# Worked examples: an antibody Fv against a putative quinol monooxygenase

The target is a putative quinol monooxygenase from Kiloniellaceae, or possibly one domain of it; enzymes of this kind use oxygen to oxidise quinols. The binder is an antibody Fv, with a heavy chain variable domain (HC) and a light chain variable domain (LC). Every structure here is modelled and every effect on binding is a computed estimate; none of it has been tested at the bench. Residues are numbered sequentially along each chain as shown.

Target sequence: MLWISAGIEVQDHAEIERARTELEKLVAATQHEPDCFKFEILQNIEKPQCFTLWECWADADALKAHFETTHTKAYLALGLTEVNYIERLESCAGGAMEQAA

Starting Fv, the first parent sequence: VH: QVQLQESGPGLVKPSETLSLTCTVSGGSILSSNSYWGWIRQPPGKGLEWIGSITHRGSADYNPSLKSRVTISVDTSKNQFSLKMNSMTAADTAVYYCARLERRRLSKKHRLYPYVFVYWGQGTLVTVSS VL: QSALTQPPSVSGAPGQRVAISCTGSSADVGGYNKRHWYQQLPRTAPKLLIYGNSYRPSGVPDRFSGSQSGTSASLVITGLQPEDEADYFCQSQPLFIGENVFGTGTKVTVL

The predicted pose of the binder on its target:
Amino acid sequence: MLWISAGIEVQDHAEIERARTELEKLVAATQHEPDCFKFEILQNIEKPQCFTLWECWADADALKAHFETTHTKAYLALGLTEVNYIERLESCAGGAMEQAA
Amino acid sequence: QVQLQESGPGLVKPSETLSLTCTVSGGSILSSNSYWGWIRQPPGKGLEWIGSITHRGSADYNPSLKSRVTISVDTSKNQFSLKMNSMTAADTAVYYCARLERRRLSKKHRLYPYVFVYWGQGTLVTVSS
Amino acid sequence: QSALTQPPSVSGAPGQRVAISCTGSSADVGGYNKRHWYQQLPRTAPKLLIYGNSYRPSGVPDRFSGSQSGTSASLVITGLQPEDEADYFCQSQPLFIGENVFGTGTKVTVL
């Protein structure tokens, strides 16, 4: 499983409410992707232009496919947000990723 | 200064497995914020990324090669290795090992692409009967 | 993997400007897909030239510059020098996965 923590920021503060609306549509459409196990977008209370994405995918191929969907491409084409950070994460309980000595 | 050196056979028979090792000197394979990668270049042609691995064993692979490639790391020997199964004449190439290093794009962002900074000298692998 | 397309060759006289295009299927929309450039002198390993679309590492002359617009990236060499005769490769790196794709390569000839 591949976990993602990412931050995105609305570039034009006048577009924050539009971005929130479009992100809600993105979340709804992403729930239909079969290899998406979690896709949540949370708005920062003190910095409403900033959103946190919390995601879980079957694997890297699932995440790659997500960026090729019409709903993801449509959102990105609006040019509303830019990524501030993106982190690929693995479960701490999955110690099987350790190498052989 | 970090140096990388490929070692392994220069000749492999068709259908057999290529096994190459990269020895890291002047630095530690345990370096955080690094990937250890393999790239190949057929004679007179372009570069092809094969895969990359962290010292903890987390690997990413070229999707077109993934089914027959394994990259591993041996931290006790300061080495990482490539195995590629089912070799054919199309796999004849110079094979490079490399260290990928993280680069920060802006102080405003935590975006860190990994780029190929240190390269080995390359080793020619020929696939022939 | 989707190839990144580069012209096979470009040429220029010393002191002139040359540009190398690198076109792929993915744009750097939202900041997720960066382009990098490498120089490969004859019979040597590649060397990092430009990263993150337009950043120069320490030691790379300022006559090398990079940019990206849409699905296309460009490397520009101004004040072309004889030592710039080499192969140049672009690379795409989506930040959301650990995948790397190299371009087809461009030979620069100094006339």

The site on the target combines a helical face (A60, D61, L63, K64, F67, L76) with neighbouring strands (I4 and A6; T81 to I86, and R88) and loop residues D59, G79 and E90. It offers a greasy patch, built from residues such as L63, F67, V83 and I86, with charged residues around it: K64 and R88 are positive, D61 and E90 negative.

In the starting model, HC D60 and HC R56 form salt bridges with target R88 and E90, and HC Y35 hydrogen-bonds to R88. HC H109, R110 and L111 lie along target residues 83 to 85. LC Y32, F96 and I97 cover the greasy patch and K64, and LC E99 forms a salt bridge with K64. In each problem, one candidate is compared with the parent sequence, the best design so far.

1. Q: In the second heavy chain loop, CDR-H2, the candidate carries two swaps, HC S58D and HC D60S. What happens to binding?
A: The pair is predicted to be severely damaging, so the parent sequence stays. In the parent, HC D60 forms a salt bridge with target R88, while HC S58 makes only slight contact with target E90. With both swaps, the model finds no reliable placement for the binder. A likely reason is charge: a negative partner for R88 is gone, and a new negative residue sits near the negative E90. The two effects cannot be separated here.

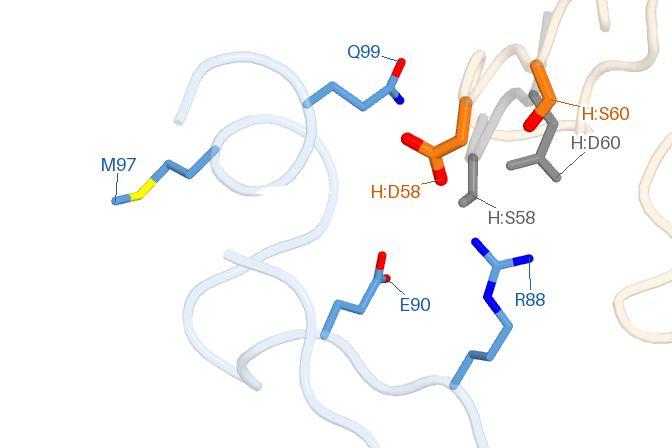
Close-up of HC S58D and HC D60S, with the old side chains gray, the new ones orange and target residues R88, E90, M97 and Q99 blue. The close-ups each come from a single predicted structure, whose polar contacts are dashed; the discussion ignores those that don't recur across predictions.

2. Q: The candidate makes one swap in the third light chain loop, CDR-L3: LC I97F. Does a bulky aromatic side chain help here?
A: It is predicted to be tolerated, with no real change, and the parent sequence is kept. LC I97 rests on target K64, whereas F97 also reaches L63 and F67. Elsewhere, HC L111 gains contact with target I86, and LC F96 with I4 and A6. The larger side chain plausibly explains the wider reach of residue 97, but the added contacts bring no predicted gain.

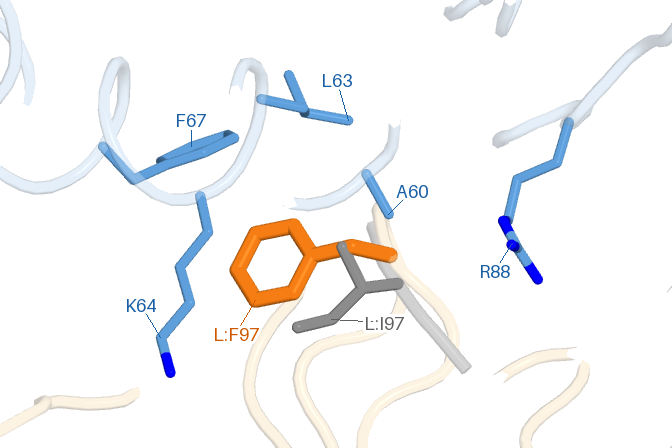
Close-up of LC I97F with target residues A60, L63, K64, F67 and R88.

3. Q: Now HC D60S in CDR-H2 is paired with LC F96R in CDR-L3. How does this candidate fare?
A: Predicted affinity falls sharply, and the swaps are not carried forward. The parent's HC D60 pairs with target R88, and its LC F96 packs against target L63, K64 and F67. Neither contact survives in a trustworthy model. Arginine would bring a positive charge to a greasy area that also holds the positive K64, which is a plausible problem, but the loss of D60 may matter as much.

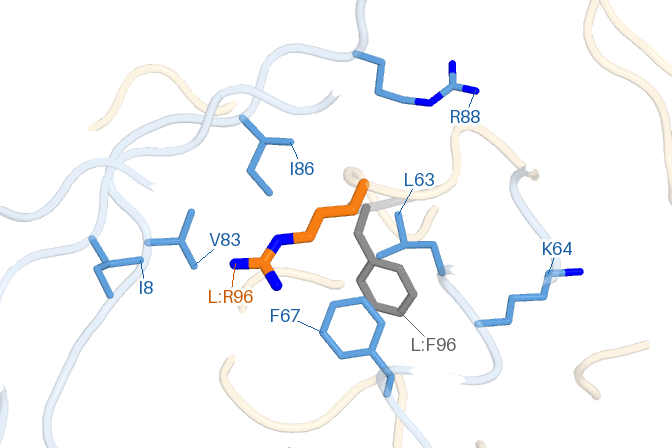
Close-up of LC F96R with target residues I8, L63, K64, F67, V83, I86 and R88.

4. Q: In the long third heavy chain loop, CDR-H3, HC L111V trims one greasy side chain to a smaller one. What is the effect?
A: The modelled interaction is essentially unchanged, and the parent sequence remains in place. HC L111 packs against target V83, N84 and Y85; V111 keeps only V83, as its smaller size would suggest. HC R110 also loses its packing on Y85, while LC F96 picks up I4, A6 and I86. Gains and losses may roughly cancel.

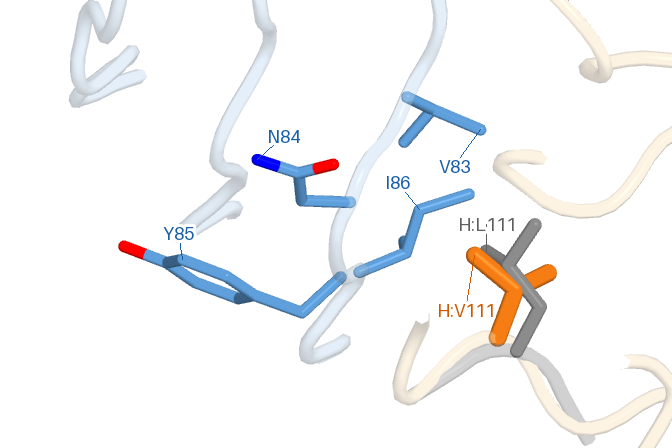
Close-up of HC L111V with target residues V83, N84, Y85 and I86.

5. Q: The first light chain loop, CDR-L1, receives LC V29L, which enlarges a greasy side chain. Is that useful?
A: This candidate is expected to be a weaker binder, so the parent sequence stands. LC V29 packs on target L76, but in the new model L29 has no lasting contact with the target. The whole binder shifts, and LC Y32 loses its packing on F67. Perhaps the larger leucine does not fit where valine did.

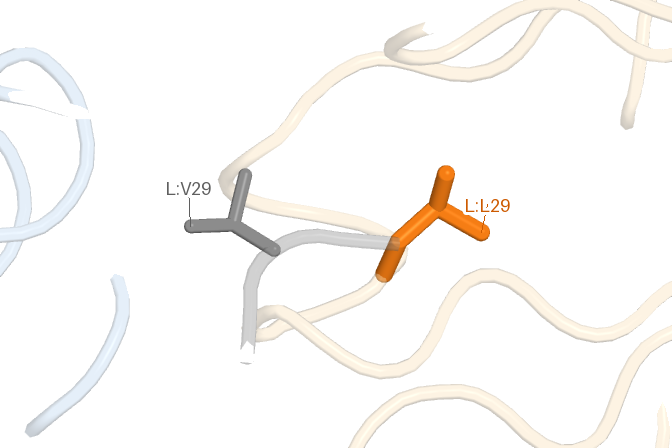
Close-up of LC V29L, with the old binder laid onto the new pose and no target residue close enough to be drawn.

6. Q: LC L95V shortens a greasy side chain in CDR-L3. What follows?
A: The swap is predicted to weaken binding and is dropped. Residue 95 has only a slight contact with target I86, both before and after. The changes lie nearby: LC F96 gains packing on I86, while HC R110 loses Y85 and HC L111 loses N84. Valine's smaller size may disturb how the loops sit together, though the contacts do not settle the matter.

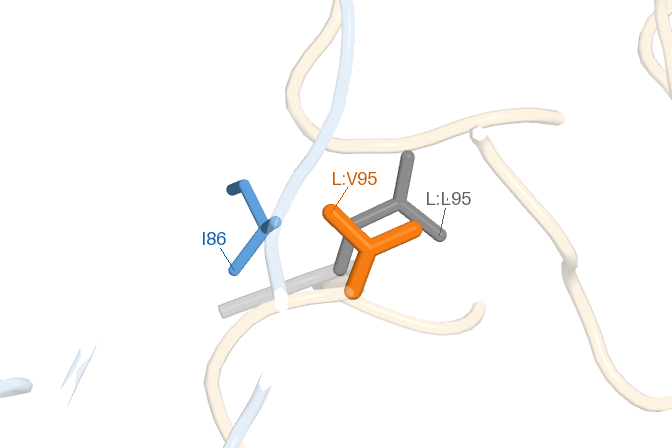
Close-up of LC L95V with target residue I86.

7. Q: In CDR-H3, HC H109Q replaces an aromatic ring with a flexible polar side chain. Better or worse?
A: Neither, as far as the model can tell: the swap is predicted to be neutral, and the parent sequence carries on. HC H109 packs on target N84. Q109 keeps that packing, and its side chain adds a hydrogen bond to the backbone of V83. Both residues are polar, which may be why either one suits this spot.

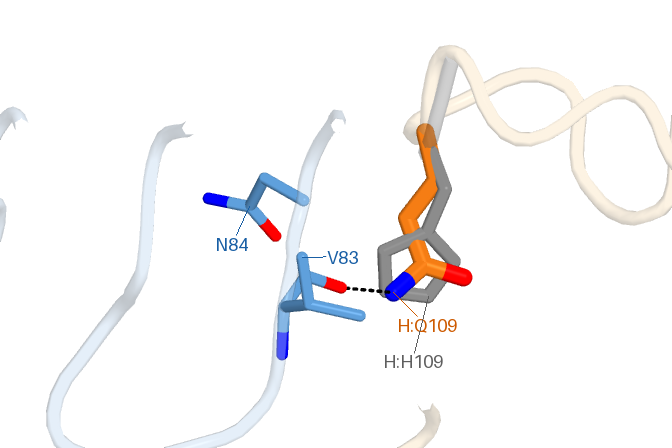
Close-up of HC H109Q with target residues V83 and N84.

8. Q: Two light chain swaps arrive together, LC N33E in CDR-L1 and LC Y55N in CDR-L2. Do they matter?
A: Together they are predicted to be advantageous, and this candidate becomes the new parent sequence. Neither position has a lasting contact with the target, before or after. The contacts therefore do not explain the gain, and nothing here shows which swap is responsible.

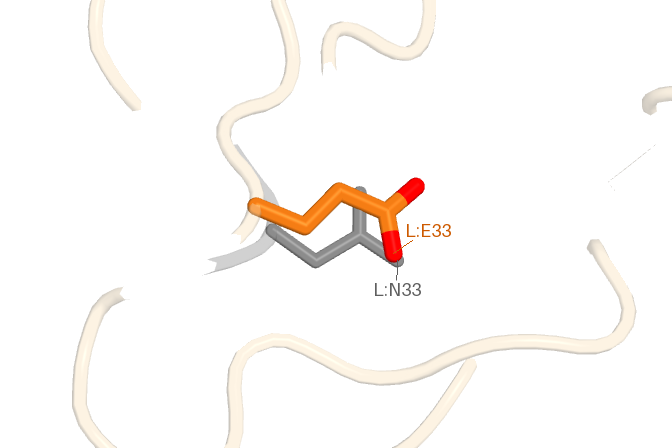
Close-up of LC N33E, with no target residue close enough to be drawn.

9. Q: LC P94S, in CDR-L3, exchanges a rigid proline for a small polar serine. What does the new parent make of it?
A: Predicted affinity rises by a wide margin, and the swap is carried forward into the parent sequence. Residue 94 itself touches nothing on the target in either model. Elsewhere, HC S58 gains a hydrogen bond to target E90, HC K66 a salt bridge with D61, and HC L111 packing on I86. In exchange, LC V29 loses L76, LC Y32 loses I86 and LC F96 loses L63. Serine is less rigid than proline, so the loop may settle differently, but that link is only an inference.

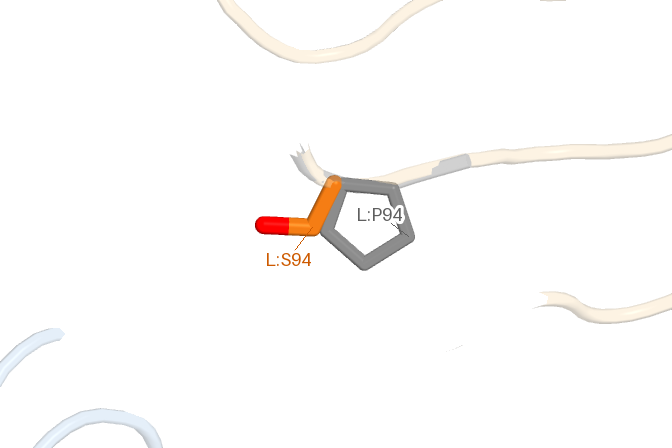
Close-up of LC P94S, with no target residue close enough to be drawn.

10. Q: Two greasy side chains are removed at once, by HC L111G in CDR-H3 and LC L95G in CDR-L3. Can the interface spare them?
A: The modelled interaction gets weaker, and the parent sequence is retained. HC L111 packs on target N84, Y85 and I86; G111 keeps only a backbone-to-backbone hydrogen bond with N84. LC residue 95 has slight contact with I86 and R88 either way. The binder shifts, and LC F96 gains L63 but loses V83 and its backbone hydrogen bond to R88. Lost greasy surface is a reasonable explanation, though the two swaps cannot be told apart.

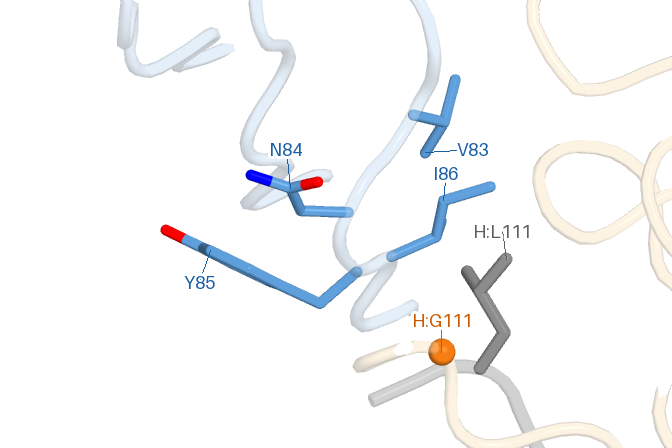
Close-up of HC L111G with target residues V83, N84, Y85 and I86.

11. Q: HC L30S in CDR-H1 is combined with LC I97V in CDR-L3. What is the verdict?
A: The pair is predicted to be tolerated, with binding about level, so the parent sequence does not change. HC residue 30 has no lasting target contact in either form. LC V97 keeps I97's packing on target L63, K64 and F67 and its backbone hydrogen bond to R88, and adds A60. New salt bridges also appear, from HC K66 to D59 and from HC R110 to E87, without a predicted benefit. Valine is greasy like isoleucine, which probably explains the preserved packing.

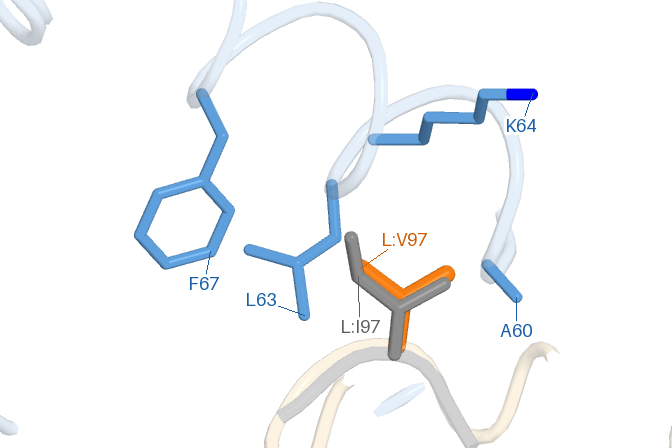
Close-up of LC I97V with target residues A60, L63, K64 and F67.

12. Q: LC F96L, in CDR-L3, keeps a greasy side chain but gives up the aromatic ring. Is greasiness enough?
A: Apparently not: this candidate is expected to be a weaker binder, and F96 stays in the parent sequence. F96 packs on target I4, A6, F67, V83 and I86. L96 holds I4, F67 and I86 and gains L63, but loses A6 and V83; the backbone hydrogen bond to R88 remains. LC V29 and Y32 gain contacts with L76 and I86, while LC I97 loses F67. The missing ring is the likeliest cause.

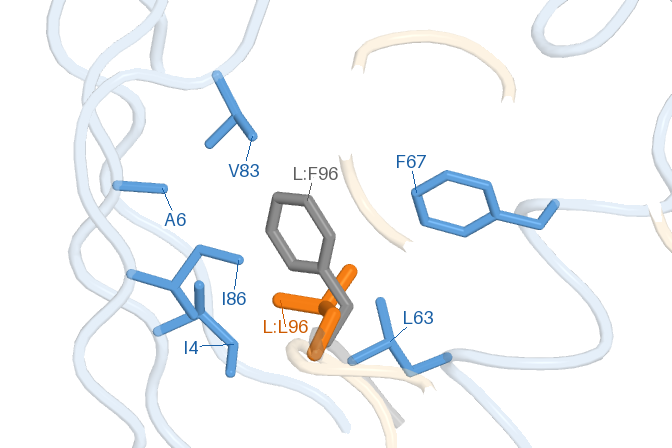
Close-up of LC F96L with target residues I4, A6, L63, F67, V83 and I86.

13. Q: Two polar replacements come together, HC Y35H in CDR-H1 and LC I97T in CDR-L3. How does the candidate compare?
A: It is predicted to be badly damaging, and the parent sequence is kept. HC Y35 hydrogen-bonds to target R88, but H35 has no lasting contact. LC T97 retains L63, K64 and the backbone hydrogen bond to R88, yet loses F67. A new salt bridge from HC K66 to D59 does not make up the difference. Threonine is more polar than isoleucine and so suits a greasy patch less well, but the loss of Y35's bond may weigh just as heavily.

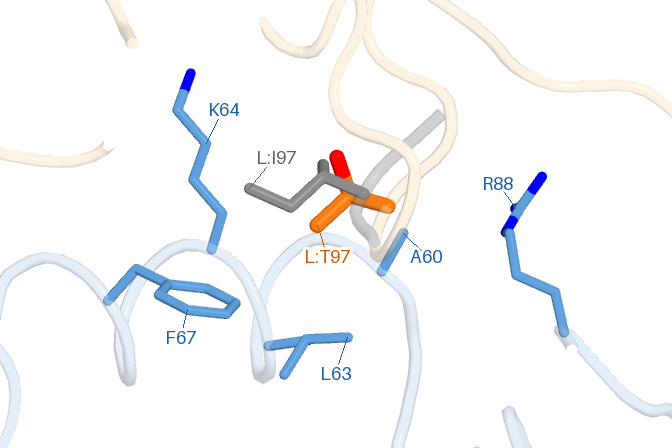
Close-up of LC I97T with target residues A60, L63, K64, F67 and R88.

14. Q: CDR-L1 takes two swaps, LC V29T and LC Y32P. Does the loop still do its job?
A: Predicted affinity holds about steady, and the parent sequence is unchanged. LC V29 only grazes target L76, G79, T81 and E82, and T29 has no lasting contact. LC Y32 packs on F67, L76 and V83, whereas P32 merely brushes V83 and I86. Proline is smaller than tyrosine and has no aromatic ring, which fits the reduced contact; why that costs so little is not clear from the model.

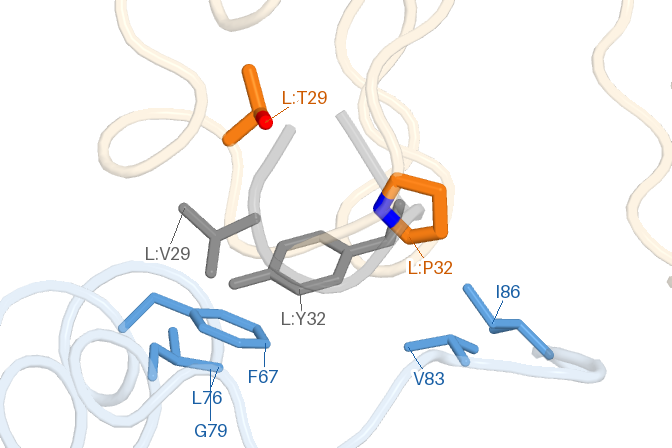
Close-up of LC Y32P and LC V29T with target residues F67, L76, G79, V83 and I86.

The best design overall is therefore the starting Fv with three light chain swaps, N33E, Y55N and P94S. It is predicted to bind far more strongly than the start, and its modelled interface is a confident one.

Final Fv: VH: QVQLQESGPGLVKPSETLSLTCTVSGGSILSSNSYWGWIRQPPGKGLEWIGSITHRGSADYNPSLKSRVTISVDTSKNQFSLKMNSMTAADTAVYYCARLERRRLSKKHRLYPYVFVYWGQGTLVTVSS VL: QSALTQPPSVSGAPGQRVAISCTGSSADVGGYEKRHWYQQLPRTAPKLLIYGNSNRPSGVPDRFSGSQSGTSASLVITGLQPEDEADYFCQSQSLFIGENVFGTGTKVTVL

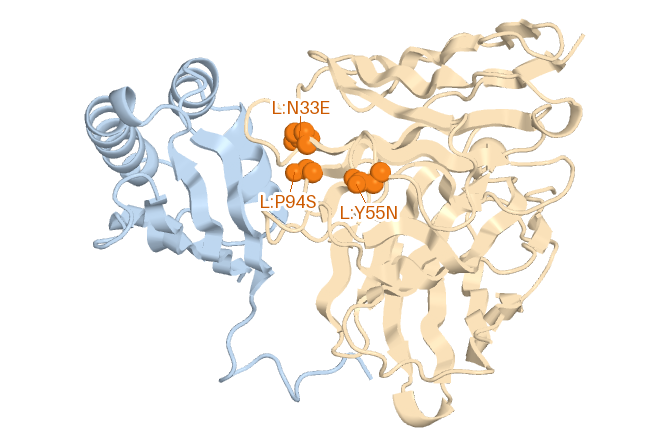
The whole final complex, with the target pale blue, the binder pale orange and the side chains that differ from the start shown as orange spheres.

What does this target want from a binder? The predictions favor an aromatic side chain at LC 96, set against the greasy patch around F67, V83 and I86: leucine alone weakens predicted binding, and arginine appears only in a much weaker pair. LC 97 accepts isoleucine, valine or phenylalanine; threonine is doubtful, having been tried only alongside the loss of HC Y35. At HC 111, leucine or valine serves, while glycine belongs to a weaker pair.

Around target R88, the predictions favor keeping a negative side chain at HC 60 and tyrosine at HC 35. Every candidate lacking either one falls far behind, though always with a second swap present. Near target E90, HC R56 offers a matching positive charge that was never varied, and adding a negative residue at HC 58 looks unwise. LC E99 pairs sensibly with K64, also untested by any swap.

HC 109 takes histidine or glutamine. In CDR-L1, leucine at LC 29 is best avoided, while the contacts of LC Y32 seem less essential than they look. Finally, positions without target contact deserve attention: serine at LC 94 brings the largest predicted gain, and LC N33E with Y55N helps as a pair, for reasons the contacts leave open.